Target, an acylphosphatase from a Nitrospirota bacterium: MRSGRRCRRFKSSRPDQIQRRHRLTSTWLPVASLPQPRELVAAEIVVSGDVQGVGYRAFTQRAAKELGLSGWVRNLYDGRVQVEVEGPRAKVEELLARLRRGPSLAEVTDVSVTWKTPTGSAQGFTIF

Starting design, an 84-residue minibinder: SREEIVREIRRILDKYKGRIISKKELRELFSQMLEAAKGDPEIARKLRILLGMFQSEKSPLVPVKEIRDNFENMVRNIEEENRQ

In silico complex, binder last:
């Protein structure tokens, strides 16, 4: 898809008032699983690679604060970084994109995501 | 003062040094740490986050070393934020 997220209908006319029952049965496509920008979500994110000792946790906190996300980040003893985050789905997806890149000294080889039910109680973003 | 609070929490953790504790003991330990932190809302808030983190782990047992390490990191980062 080269058009990205343009919600703009083609500027040309479309068949207005198409018979409504014509498409009632075709709404079951997986397209309904697309992110909903204001839906609150939570995620556990585990980042693998050369990601400790390179400013990854500080990078994560800055990104989360800029995006208005709540949660925390810590180093794992096996060399990975674990992030827990809550907020609007669109902002969590944007955080994921930044985490895949990481700070300049990091080498990110994998970003694993487990979606969770938000608690609704998190405030701020903490480094452990 | 914050320095006194942190020192008291370290003393509480030292009573458990080297132990691996149950989720029940985890709640008891954090109850003591939170009481020590009642004069510092920022420390208290972050301790509650830390407790939730360990409570959500699948393992029924928690090494106190992990609690101590995460607490020390938390304190260091609070101090760094305050310098900015």
């Amino acid at each position: 898809m080269r058009s990205g997220r343009r919600c703009r209908r083609f500027k040309s006319s479309r068949p207005d008032q198409i018979q409504r029952r014509h498409r009632l049965t075709s709404t079951w496509l997986p397209v309904a699983s697309l992110p909903q920008p204001r839906e609150l979500v939570a995620a556990e994110i585990v980042v693998s690679g050369d990601v400790q000792g390179v400013g990854y946790r500080a990078f994560t906190q800055r990104a989360a604060k800029e995006l208005g996300l709540s949660g925390w980040v810590r180093n794992l003893y096996d060399g990975r970084v674990q992030v827990e985050v809550e907020g609007p789905r669109a902002k969590v997806e944007e955080l994921l994109a930044r985490l895949r890149r990481g700070p300049s000294l990091a080498e990110v080889t994998d970003v694993s995501v487990t979606w969770k039910t938000p608690t609704g109680s998190a405030q701020g973003f903490t480094i452990f | 003062s914050r320095e006194e609070i942190v020192r008291e929490i370290r003393r509480i953790l030292d009573k458990y040094k080297g132990r691996i504790i149950s989720k029940k003991e985890l709640r008891e330990l954090f109850s003591q740490m939170l009481e020590a932190a009642k004069g510092d809302p920022e420390i208290a808030r972050k301790l509650r986050i830390l407790l939730g983190m360990f409570q959500s782990e699948k393992s029924p047992l928690v090494p106190v070393k992990e609690i101590r390490d995460n607490f020390e990191n938390m304190v260091r980062n609070i101090e760094e934020e305050n310098r900015q």

The site centres on the target's W72 and R74, both in a strand, and on its closing stretch from Q123 to F128. From helix 3 and helix 4, the binder's I49, L50, N70, N73 and M74 gather around target F128, while M53 lies against W72 and R74. Binder E57 forms a salt bridge with target R74, and binder E81 reaches Q61 and K65 in a target helix. Every structure and outcome here is computed, with nothing measured.

## Candidate 1: R68E

Predicted affinity after R68E stands about level with that of the starting design. Neither side chain at this helix 4 position keeps steady contact with the target, which probably explains why reversing the charge matters so little. The starting design stays.

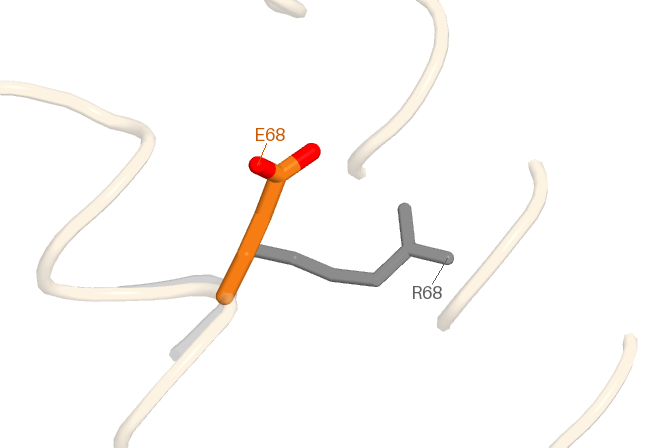
R68E, with the old side chain gray and the new one orange; target residues, blue in these close-ups, are too distant to be drawn here. Only one of the repeated predictions is pictured each time, with dashes for its possible hydrogen bonds; a bond that most other predictions lack is treated as absent in the text.

## Candidate 2: L50M+P63S

As a result of L50M+P63S, predicted affinity rises. In helix 3, M50 rests against target F128 as leucine did, while position 63, in strand 2, makes no lasting contact before or after. Binder M53 now also reaches F128, and binder E66 gains a salt bridge with target R74. Flexible methionine may fit the ring better, but the two effects cannot be separated. Both substitutions are carried forward.

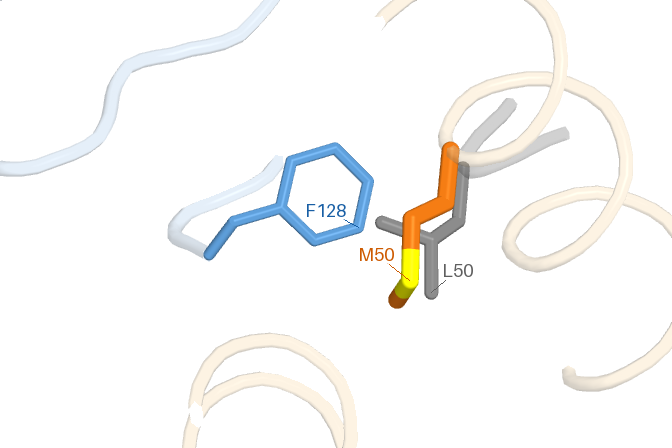
L50M beside target F128.

## Candidate 3: M50V+K65I

Per the model, M50V+K65I probably lowers affinity sharply, and no reliable bound arrangement emerges. Binder M50 had lain against target F128, whereas binder K65, in helix 4, only grazed target Y77. Short, branched valine may fail to reach the ring, though K65I could also contribute. Neither is kept.

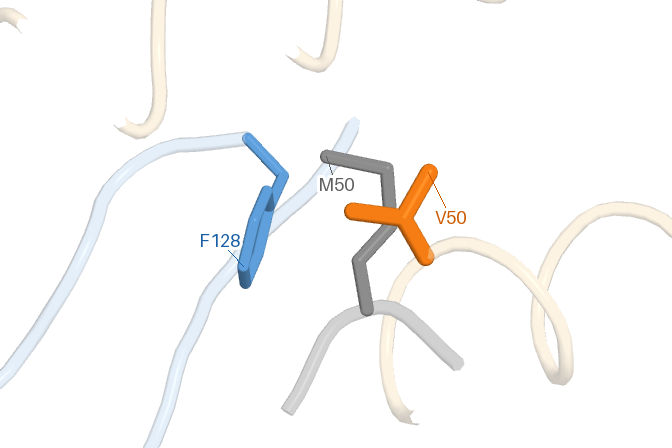
M50V with target F128.

## Candidate 4: N77R

When N77R is introduced into the best design so far, predicted binding weakens. The helix 4 arginine preserves asparagine's contact with target I127, but both it and binder R76 now sit near target R57. Binder E81 also loses its salt bridge to target K65. Repulsion between positive charges is a plausible cause, and N77 stays.

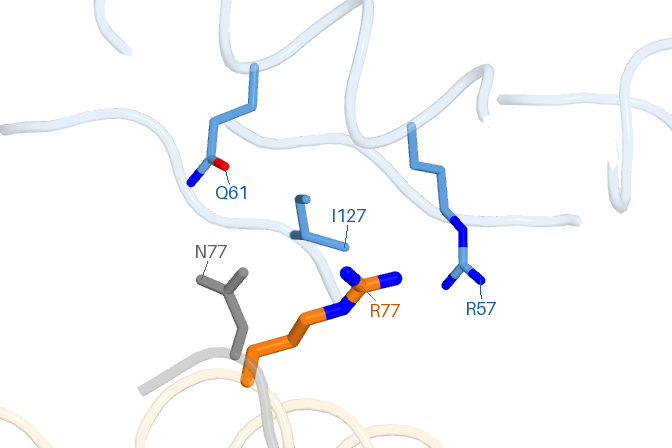
N77R among target R57, Q61 and I127.

## Candidate 5: I49V

As I read the prediction, I49V makes little difference to binding. Valine is one carbon smaller, yet still touches target W72 and F128 from helix 3, so either branched hydrophobic residue seems adequate. I49 is retained.

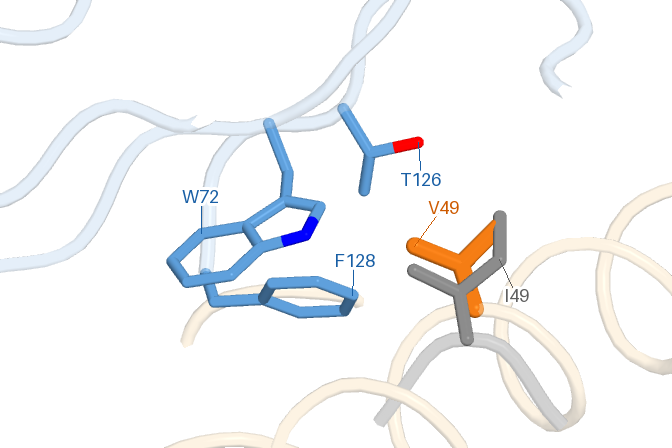
I49V with target W72, T126 and F128.

## Candidate 6: N70D

With the best design so far as the baseline, N70D greatly lowers predicted affinity, leaving no trustworthy model of the complex. N70, in helix 4, sits against target F128. Aspartate is nearly the same shape, so the likely difficulty is its charge, which is costly to shield from water beside an aromatic ring. The substitution is dropped.

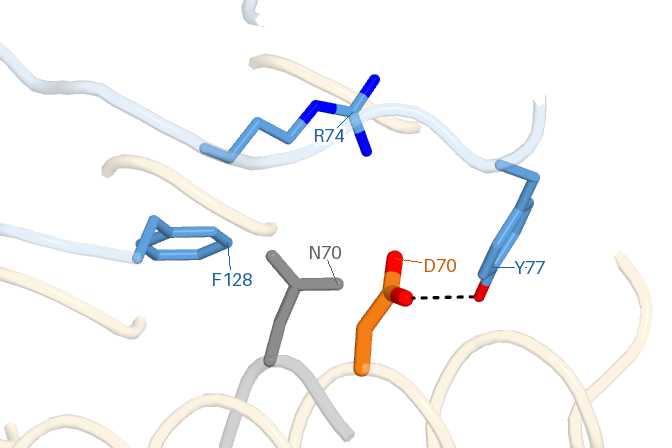
N70D near target R74, Y77 and F128.

## Candidate 7: E28Y+M53Y

Modelled affinity after E28Y+M53Y stands far below that of the best design so far, and the binder's placement becomes uncertain. E28, in helix 2, had no regular target partner, but M53, in helix 3, nestled among target W72, R74 and F128. A rigid tyrosine may crowd that space, although E28Y cannot be excluded as a cause. Both are discarded.

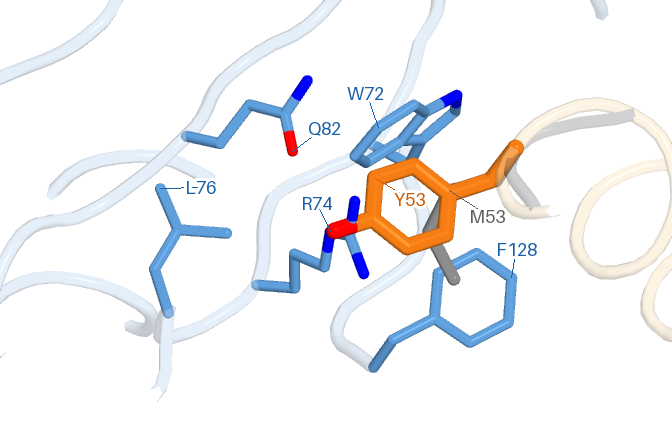
M53Y laid onto the earlier design's pose, with target W72, R74, L76, Q82 and F128.

## Candidate 8: L61G+M74F

As a result of L61G+M74F, much of the predicted affinity is lost. F74, in helix 4, touches target F128 as methionine did, and position 61, in strand 2, stays off the interface. Binder K46 and N77 even gain hydrogen bonds, to target T126 and the I127 backbone respectively, so the contacts do not explain the loss. Glycine might loosen the strand, or phenylalanine might fit awkwardly. Neither is carried forward.

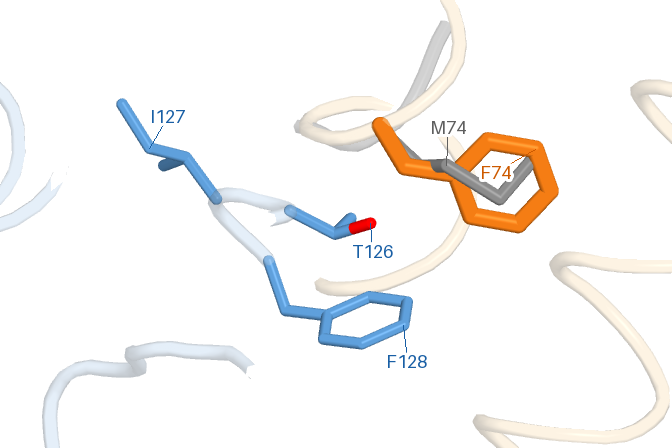
M74F beside target T126, I127 and F128.

## Candidate 9: M50R

Per the model, M50R probably cuts affinity severely, with no dependable binding position found. Arginine has the length that valine lacks, but brings a charge to where methionine met target F128. I infer that this spot suits a hydrophobic side chain, and M50 stays.

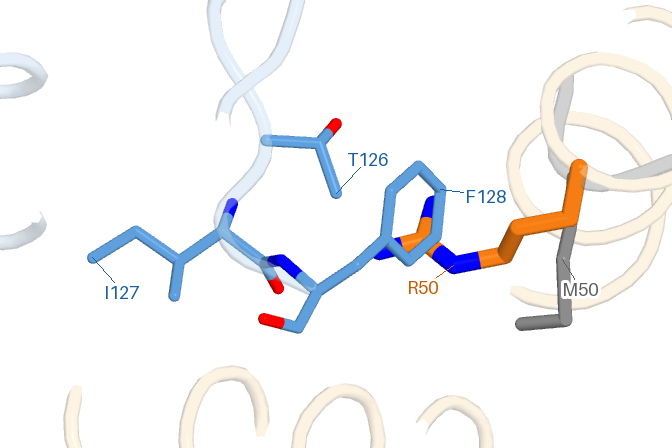
M50R laid onto the earlier design's pose, with target T126, I127 and F128.

## Candidate 10: K46Y

When K46Y enters the best design so far, binding is predicted to weaken. Lysine, in helix 3, lies against target T126; tyrosine keeps that contact and adds F128. The extra contact brings no benefit, perhaps because the ring intrudes on an already occupied surface. K46 remains.

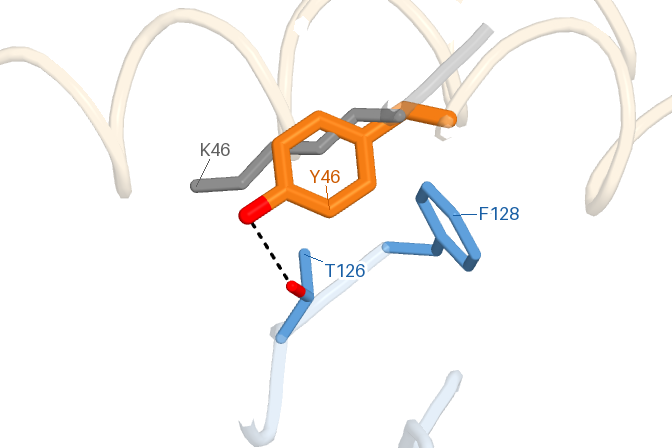
K46Y with target T126 and F128.

## Candidate 11: R45M

The way I see it, R45M is roughly neutral for predicted binding. The helix 3 arginine donates a hydrogen bond to the backbone of target Q123, while methionine only brushes that residue. This bond apparently contributes little. The design keeps R45.

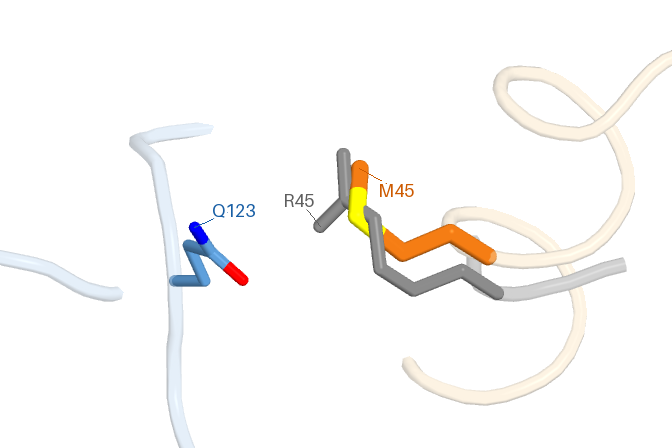
R45M next to target Q123.

## Candidate 12: S56R

Taking the best design so far as the baseline, S56R raises predicted affinity. Serine makes no steady target contact from helix 3, but the longer arginine forms a salt bridge with E84 in a target strand. It also approaches the positive target K116, though the attraction seems to outweigh that repulsion. S56R is carried forward.

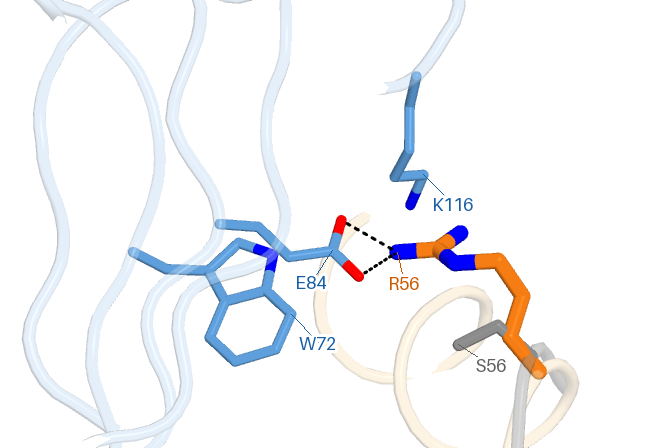
S56R with target W72, E84 and K116.

## Candidate 13: R45S+M53Y

Computed affinity after R45S+M53Y stands far below that of the best design so far, with no credible docking. Binder R45 had bonded to the target's Q123 backbone, and M53 had touched target W72, R74 and F128. Since R45M was tolerated and M53Y features in another large loss, I suspect the tyrosine, but it has not been tested alone. The pair is dropped.

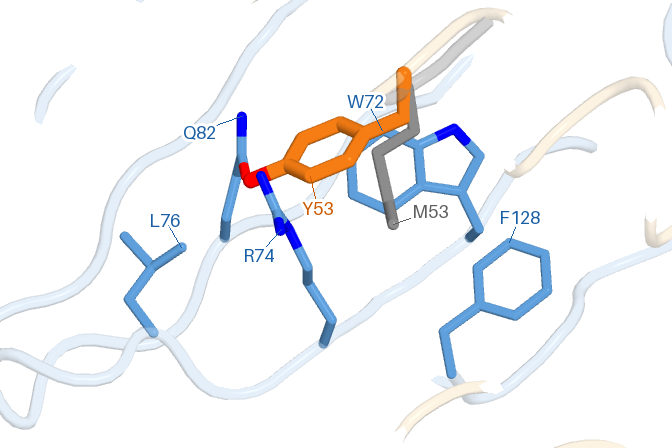
M53Y overlaid on the earlier design's pose, with target W72, R74, L76, Q82 and F128.

## Candidate 14: F71Y

As a result of F71Y, predicted affinity increases. Neither ring at this helix 4 position holds contact with the target, although binder R45 now lies against target Q123 as well as bonding to it. The added hydroxyl may subtly adjust the binder's fold; the contacts offer no direct explanation. F71Y joins the best design so far.

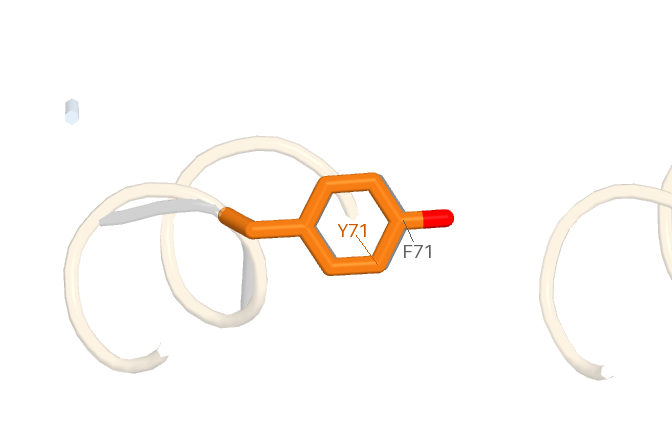
F71Y, with no target residue near enough to be drawn.

## Candidate 15: N73R

Per the model, N73R probably lowers affinity a great deal. Like asparagine, the helix 4 arginine touches target F128 and hydrogen-bonds to its backbone, but it puts a positive charge near target R57. Binder N77 also loses the hydrogen bond it now makes to the target's I127 backbone. As with N77R, repulsion from R57 is a likely factor. N73 stays.

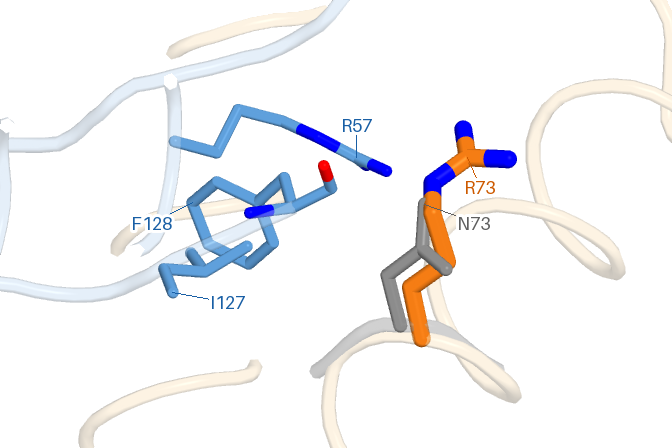
N73R with target R57, I127 and F128.

## Candidate 16: E66I

When E66I is introduced, predicted binding is left essentially unchanged. This helix 4 position trades its salt bridge with target R74 for contact with target Y77, and binder M53 picks up contact with target F128. The new hydrophobic contacts may offset the lost bridge. E66 is retained.

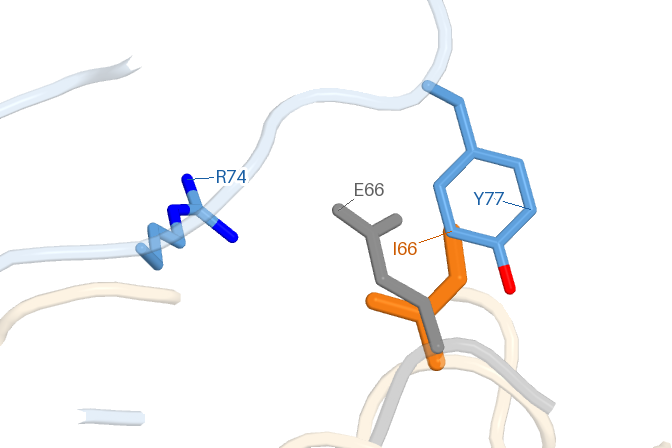
E66I near target R74 and Y77.

## Candidate 17: M53K+N77I

To my eye, the prediction makes M53K+N77I a large loss for binding, with no convincing complex. M53 had rested on target W72 and R74, where lysine would add a like charge. N77 had hydrogen-bonded to target Q61 and the I127 backbone, which an isoleucine side chain cannot do. Either substitution could be responsible, and neither is kept.

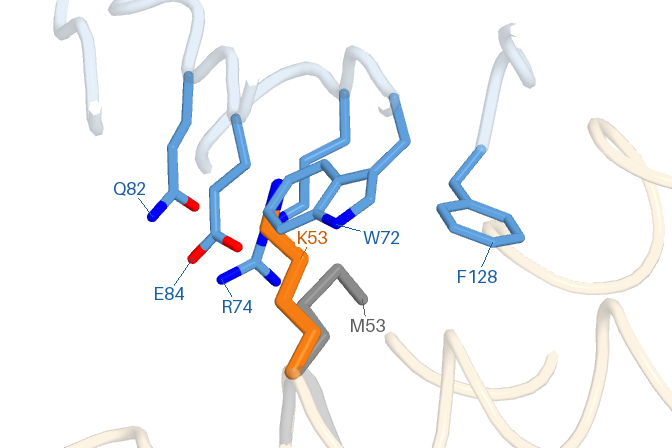
M53K laid onto the earlier design's pose, with target W72, R74, Q82, E84 and F128.

## Candidate 18: E66K

With the best design so far as the baseline, E66K steeply lowers predicted affinity. The salt bridge to target R74 disappears, lysine finds no steady partner, and the binder shifts. Binder R45 leaves target Q123 for the I127 backbone, K46 moves from target T126 to F128, and N70 hydrogen-bonds to target R74. Since isoleucine was tolerated, positive charge facing R74 is a likelier cause than the missing bridge alone. E66 stays.

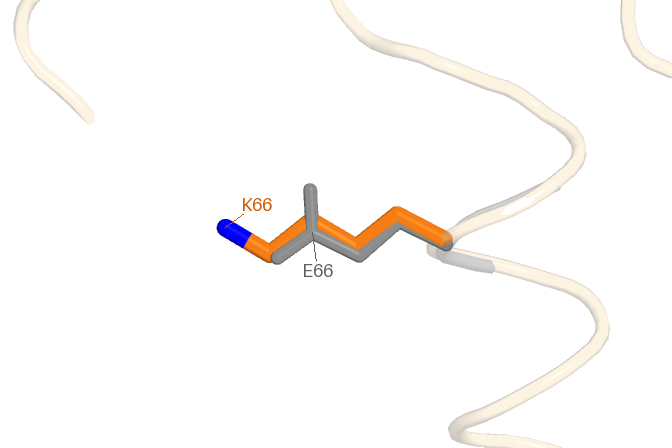
E66K with the old binder laid onto the new pose, and no target residue close enough to be drawn.

## The resulting design

The best design overall is candidate 14, carrying L50M+S56R+P63S+F71Y. It is predicted to bind far better than the start, and its interface is modelled with confidence.

Final sequence: SREEIVREIRRILDKYKGRIISKKELRELFSQMLEAAKGDPEIARKLRIMLGMFQREKSPLVSVKEIRDNYENMVRNIEEENRQ

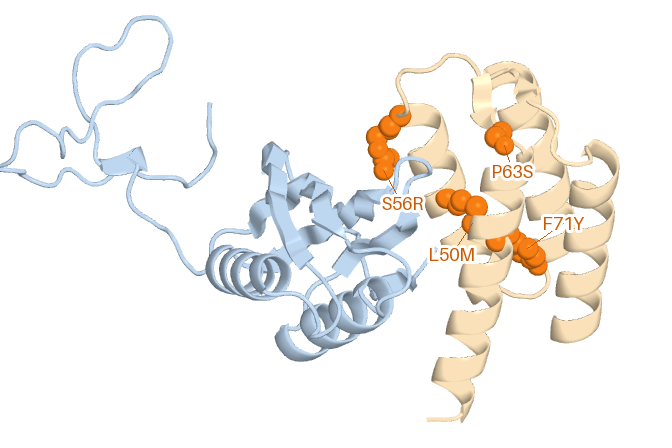
The final complex, with the target pale blue, the binder pale orange and side chains that differ from the start as orange spheres.

The predictions favor a snug, uncharged cluster around target W72 and F128. On the binder, that means isoleucine or valine at 49, methionine at 50 and neutral asparagine at 70. Methionines at 53 and 74 are also worth retaining, though their replacements were tested only in pairs.

Around this core, they favor R56 for target E84, with acidic E57 and E66 facing target R74 and E81 facing target K65. Asparagines at binder positions 73 and 77 supply hydrogen bonds to the target's terminal backbone. Binder positions 45 and 66 tolerate methionine and isoleucine respectively. Away from the interface, tyrosine is favored at 71, while the contribution of S63 remains unresolved.

The predictions argue against arginine at binder positions 73 or 77 near target R57, lysine at 66 near target R74, and arginine at 50 or aspartate at 70 beside target F128. Added aromatic bulk is also disfavored at 46, and probably at 53.